Side-chain changes in a minibinder for ribosomal protein S12

The target is 40S ribosomal protein S12 from Opisthokonta: MSDAGDAPAVDPPAEVEVAQEAPKGKMSVEDALQEVLKNALLHDGLARGLREAAKALDKRQAHLCVLVETCTEAEYIKLIVALCAEHNINLIKVGDAKVLGTWAGLCKIDREGNPRKIVGCSCVVVKDYGQESEGLNVLLEYFKNR

The starting minibinder is: NNEEKKEKKKKIIKLLEKILKKIKQGAPTSEILELILEVLDIRKENSEYWDDYIKEYFSEILDLFIKFIKKEKKKKNN

Every structure here, and every gain, loss or unchanged result, is a computed estimate rather than a measurement.

Problem. What do D63S and I69R do to the starting binder?

Solution. Predicted binding is about the same, so the parent sequence stays. R69 forms salt bridges with target D58 and E86, where isoleucine only rested against E86. However, S63 trades a salt bridge with target K78 for a hydrogen bond, and binder T29 loses its hydrogen bond to D58. Gains and losses may cancel.

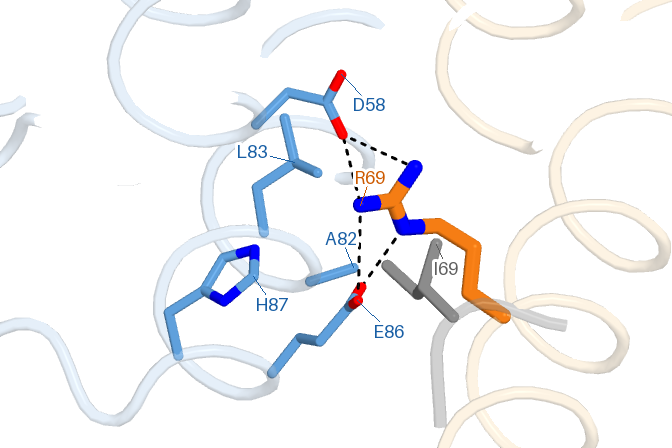
I69R near target D58, L83 and E86, with the old side chain gray, the new one orange and target residues blue. Throughout, dashed lines are the polar contacts of just the one model drawn; the text goes by what most predictions agree on, which may be fewer bonds.

Problem. How does the binder fare with R43Q and L62N?

Solution. The pair is expected to help, and this mutant becomes the parent sequence. In the binder's third helix, L62 lay against target E75 and K78, whereas N62 hydrogen bonds to both the side chain and backbone of E75. Binder S59 also gains a bond to E75. These polar matches may outweigh the loss of R43's salt bridges to target E73 and E75.

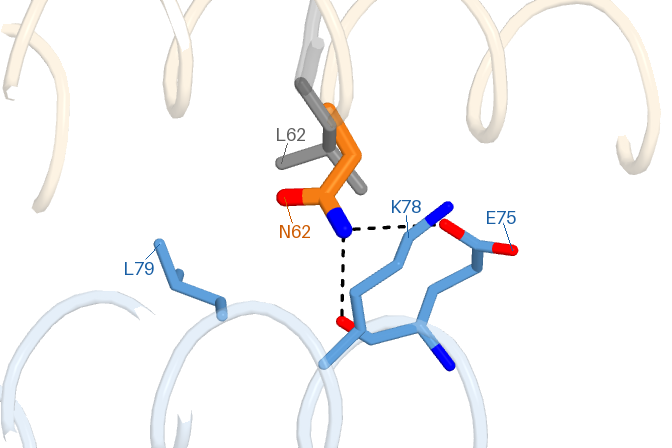
L62N beside target E75, K78 and L79.

Problem. Suppose we combine L33W, F65L and I66T. What follows?

Solution. The mutant is predicted to bind far worse and is dropped. Binder L33 touched target A54, K55 and D58, while F65 and I66 both met target L79. The mutant cannot be placed reliably, so crowding by tryptophan and lost hydrophobic contact at L79 are only guesses.

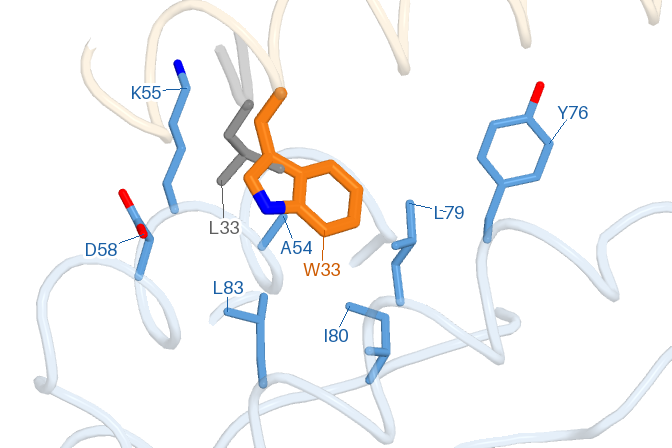
L33W near target A54, K55, D58 and L79.

Problem. What happens with L37Q and D63Y?

Solution. They are expected to hurt greatly, and neither is kept. L37, in the binder's second helix, lay along target R51, A54 and K55, and D63 paired with target K78. Glutamine makes a hydrophobic contact polar and tyrosine removes a charge, but no dependable model of the complex emerges to show which matters.

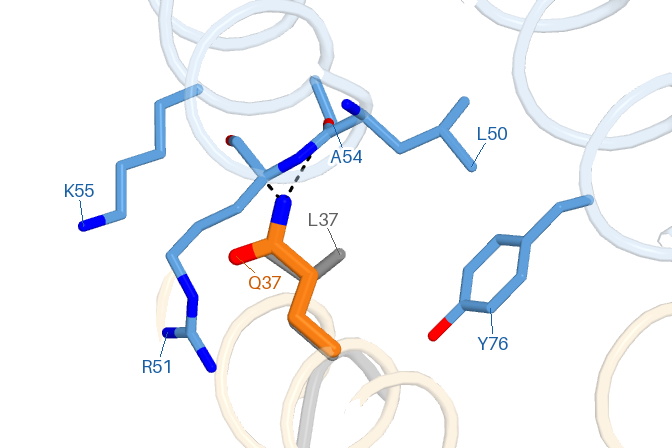
L37Q near target R51, A54 and K55.

Problem. Now take F58K with I66L. How does binding respond?

Solution. The prediction is far worse binding, so the parent sequence stands. Binder K58 adds a salt bridge to target E75, against which phenylalanine rested, but binder S59 loses its hydrogen bond to E75 and N62 loses its bond to that residue's backbone. L66 keeps target L79 and A82 but leaves K78. A new charge pair may not repay disturbing its neighbours.

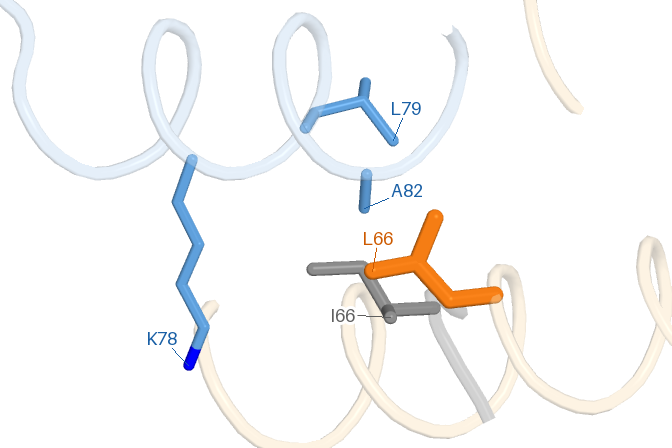
I66L beside target K78, L79 and A82.

Problem. What if I69R comes with D41E?

Solution. This mutant is predicted to bind better, and both changes carry forward. The longer E41 keeps the salt bridge to target R51 and also lies against that side chain. R69 retains isoleucine's contact with target L83 while bridging to D58 and E86. Arginine plausibly suits this spot because it has both a hydrocarbon stem and a positive tip, though its share of the gain is unknown.

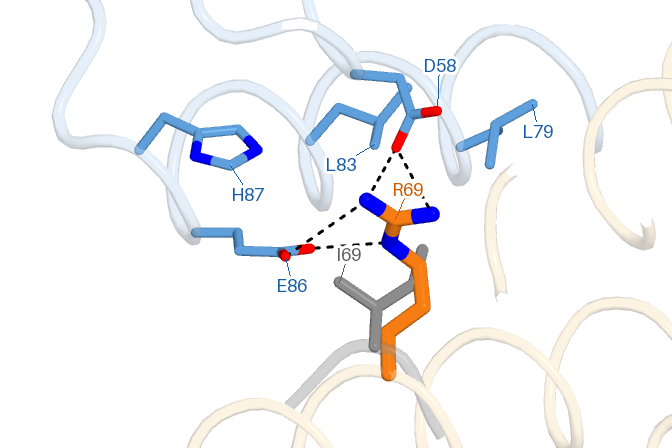
I69R among target D58, L83 and E86.

Problem. What is the effect of S30N and R69L?

Solution. Together they are expected to hurt, and are discarded. Binder position 30 only grazes target D58 either way. L69 still meets target L83 but cannot form salt bridges with D58 and E86. That loss is the likelier cause, even though binder T29 regains its hydrogen bond to D58.

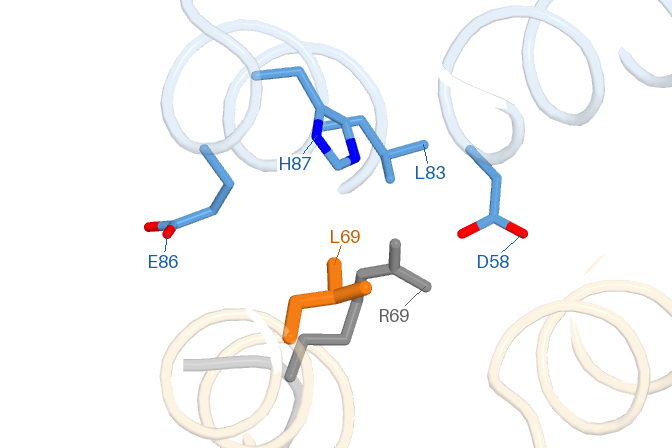
R69L among target D58, L83 and E86.

Problem. Consider L40I, D63Q and F65I. What do they do?

Solution. Far worse binding is predicted, and the parent sequence is retained. Binder L40 sat against target L50 and Y76, F65 against L79, and D63 paired with K78. Isoleucine branches close to the backbone and may fit these sites poorly, while glutamine lacks the charge. With the mutant's placement uncertain, these remain conjectures.

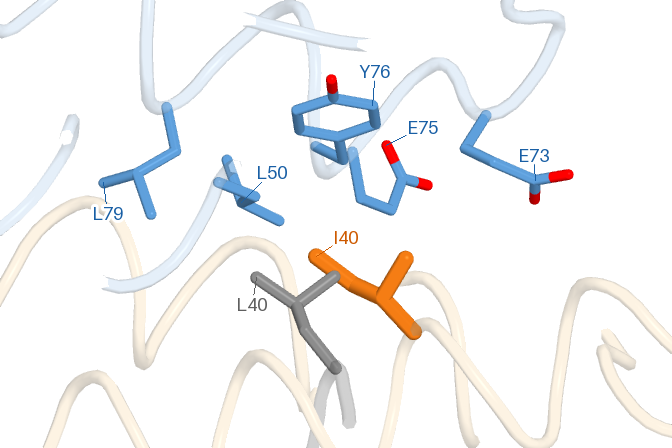
L40I near target L50, Y76 and L79.

Problem. How do E41R and S59G affect the binder?

Solution. The mutant is predicted to bind worse and is set aside. R41 loses the salt bridge to target R51 and finds no stable partner, as might be expected of like charges. G59 has no hydroxyl, so serine's hydrogen bonds to target E75 and K78 also disappear. Either loss could be responsible.

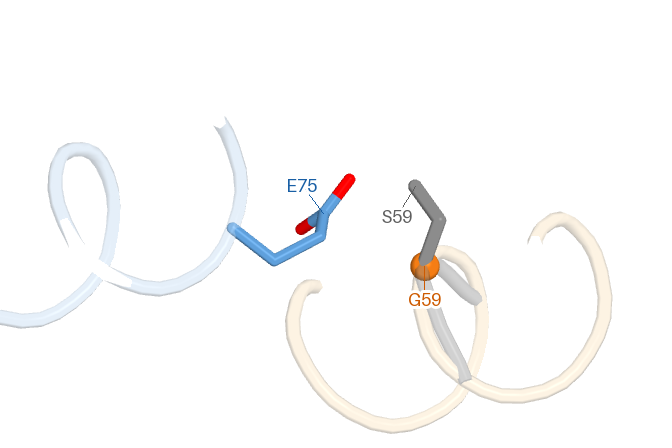
S59G near target E75, with the old binder laid onto the new pose.

Problem. What about L33I with E41K?

Solution. These changes are expected to hurt badly, and neither carries forward. I33 still touches target D58 but no longer reaches L79. K41, like arginine before it, gives up the pairing with target R51, and binder L40 loses target L50. A positive charge at 41 again looks unsuitable, although the lost hydrophobic contacts may matter too.

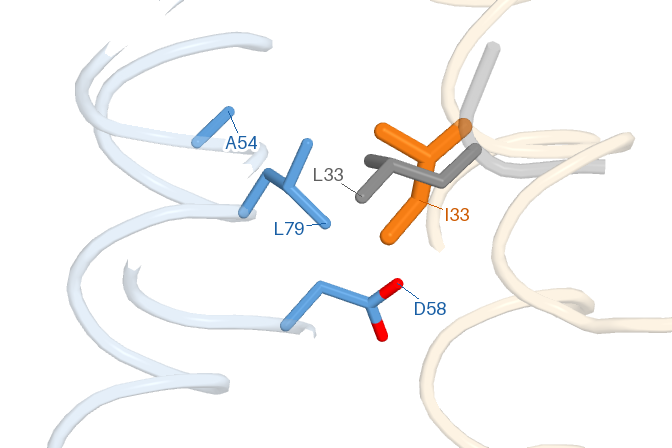
L33I near target A54, D58 and L79.

Problem. What comes of L37I, E38D and K44M?

Solution. Better binding is predicted, making this the parent sequence. I37 keeps target L50, R51 and A54 while letting go of K55. D38 forms a salt bridge with R51, which glutamate hardly reached. M44 settles against target Y76, where lysine merely brushed E73. An added charge pair and a nonpolar chain against an aromatic ring are both plausible contributors.

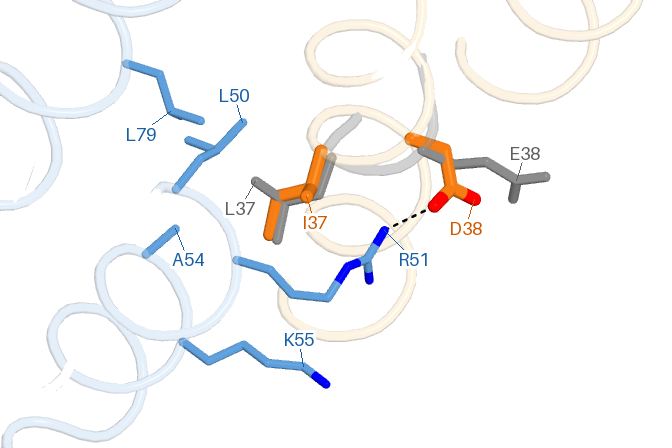
L37I and E38D near target L50, R51, A54 and K55.

Problem. Next come I37W, M44L and D63Y. What is the result?

Solution. The mutant is predicted to bind much worse and is dropped. W37 keeps isoleucine's partners and reaches target Y76, but L44 loses Y76. Y63 gives up the salt bridge to target K78, and binder S59 and I66 also lose K78. The larger ring apparently cannot compensate, and may itself be too bulky.

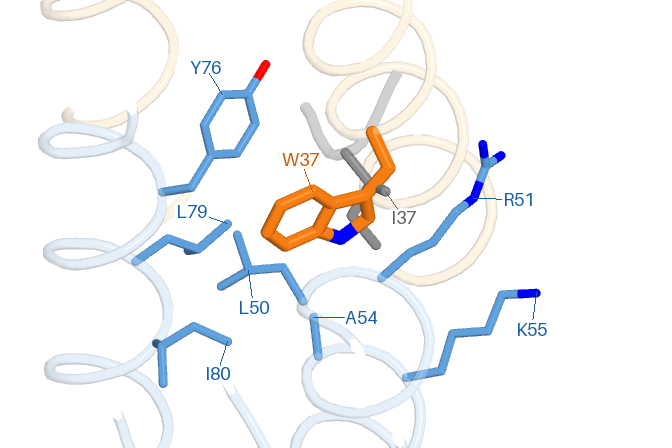
I37W near target L50, R51, A54 and Y76.

Problem. How do L33M and F58A compare with the parent sequence?

Solution. They are expected to hurt greatly, so neither stays. M33 keeps target D58 and L79 and adds L83. Binder A58, however, loses the ring's contact with target E75, and binder Q43 loses the hydrogen bond it now makes to target E73. Removing the phenylalanine is the more obvious suspect, though it is not tested alone.

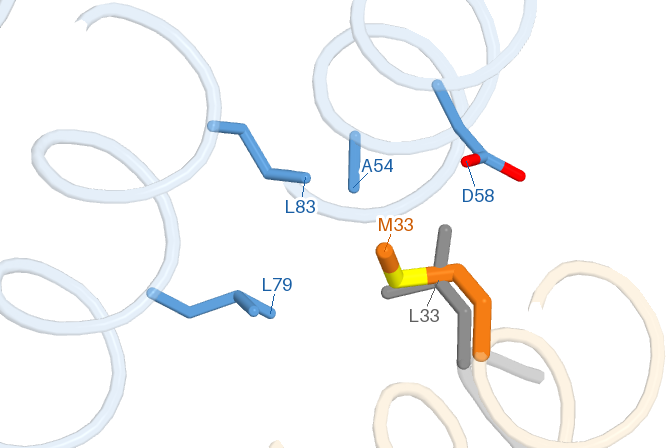
L33M near target D58, L79 and L83.

Problem. What do we get from N62S and D63L?

Solution. Predicted binding is far worse, and the parent sequence holds. The shorter S62 bonds to the side chain of target E75 but misses its backbone. L63 loses the salt bridge to target K78, and binder S59 and I66 lose K78 too. Aspartate at 63 sits close to the like-charged E75, yet removing it does not rescue this mutant, perhaps because its pairing with K78 matters more.

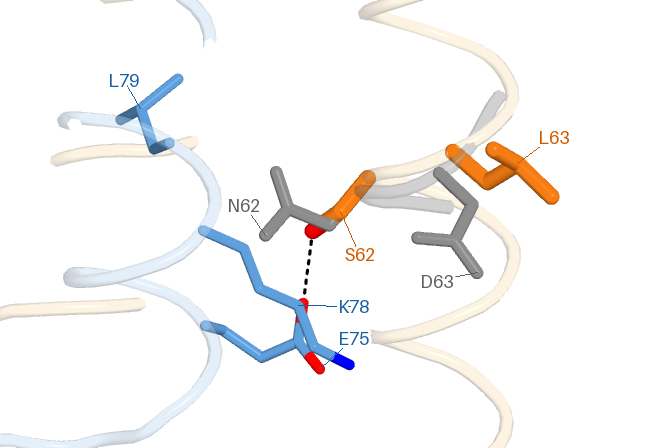
N62S and D63L beside target E75, K78 and L79.

Problem. What happens when E41Y, S59E and F65L are combined?

Solution. This combination is expected to hurt severely and is not kept. Y41 lies against target L50 and R51 and bonds to the R51 backbone, but the salt bridge is gone. E59 replaces serine's hydrogen bonds with a negative charge beside target E75, and L65 scarcely reaches target L79. Repulsion and lost hydrophobic contact probably both contribute.

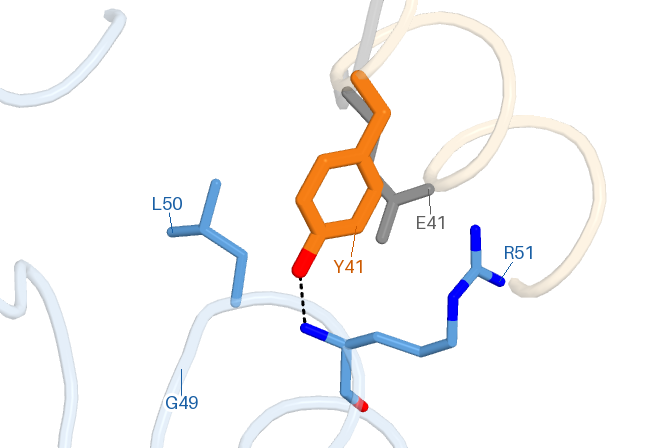
E41Y near target G49, L50 and R51.

Problem. How does the binder respond to I37H and K73R?

Solution. It is predicted to bind far worse, so both are discarded. H37 gains a hydrogen bond to target Y76, but both it and binder L40 lose target L50. Binder R73 rests against target E86 without lysine's hydrogen bond to its backbone. A polar ring may suit the L50 patch less well than an aliphatic side chain.

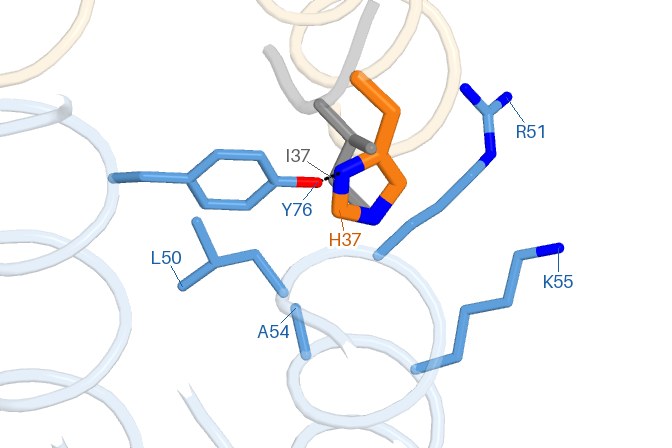
I37H near target L50, R51, A54 and Y76.

Problem. What does exchanging acids, with E34D and D38E, do?

Solution. It is expected to make little difference, and the parent sequence stays. D34 keeps the salt bridge to target K55 but loses R51, and E38 hardly reaches R51 either. The contacts do not explain why these losses cost so little, though binder E41 still pairs with R51.

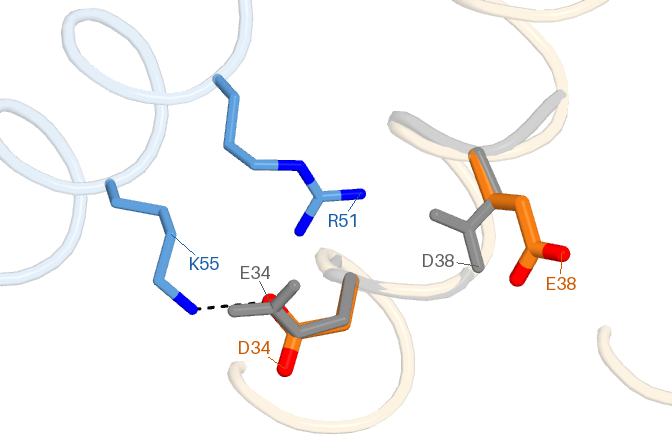
E34D and D38E near target R51 and K55.

The best design carries L37I, E38D, D41E, R43Q, K44M, L62N and I69R. It has a confidently modelled interface and is predicted to bind far better than the start.

Its sequence is: NNEEKKEKKKKIIKLLEKILKKIKQGAPTSEILELIIDVLEIQMENSEYWDDYIKEYFSEINDLFIKFRKKEKKKKNN

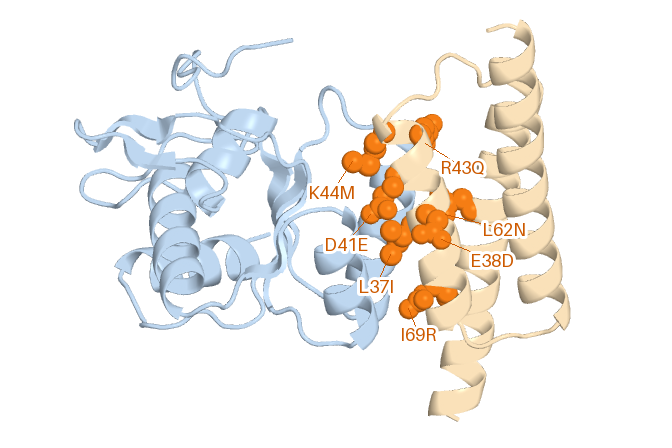
The final complex, with the target pale blue, the binder pale orange and side chains that differ from the start as orange spheres.

What does this target want from a binder? Since the changes come in groups, each preference is an inference. The predictions favor a hydrophobic core on the binder's second and third helices: L33 and F65 against target L79, leucine or isoleucine at 37 against A54, L40 against L50 and Y76, M44 against Y76, and I66 against A82.

Around this core, they favor matching the target's polar groups. Acids at binder 34, 38 and 41 face target R51 and K55, with some latitude in length at 34 and 38. Binder F58 rests against target E75, while S59 and N62 hydrogen bond to it. Binder D63 pairs with target K78, R69 bridges D58 and E86, and K73 bonds to the E86 backbone.

The predictions argue against a positive charge at binder 41, an acid at 59, polar or bulky residues at 37, and replacing the phenylalanines at 58 and 65. They favor new contacts that leave the hydrophobic core and the bonds around target E75 and K78 intact.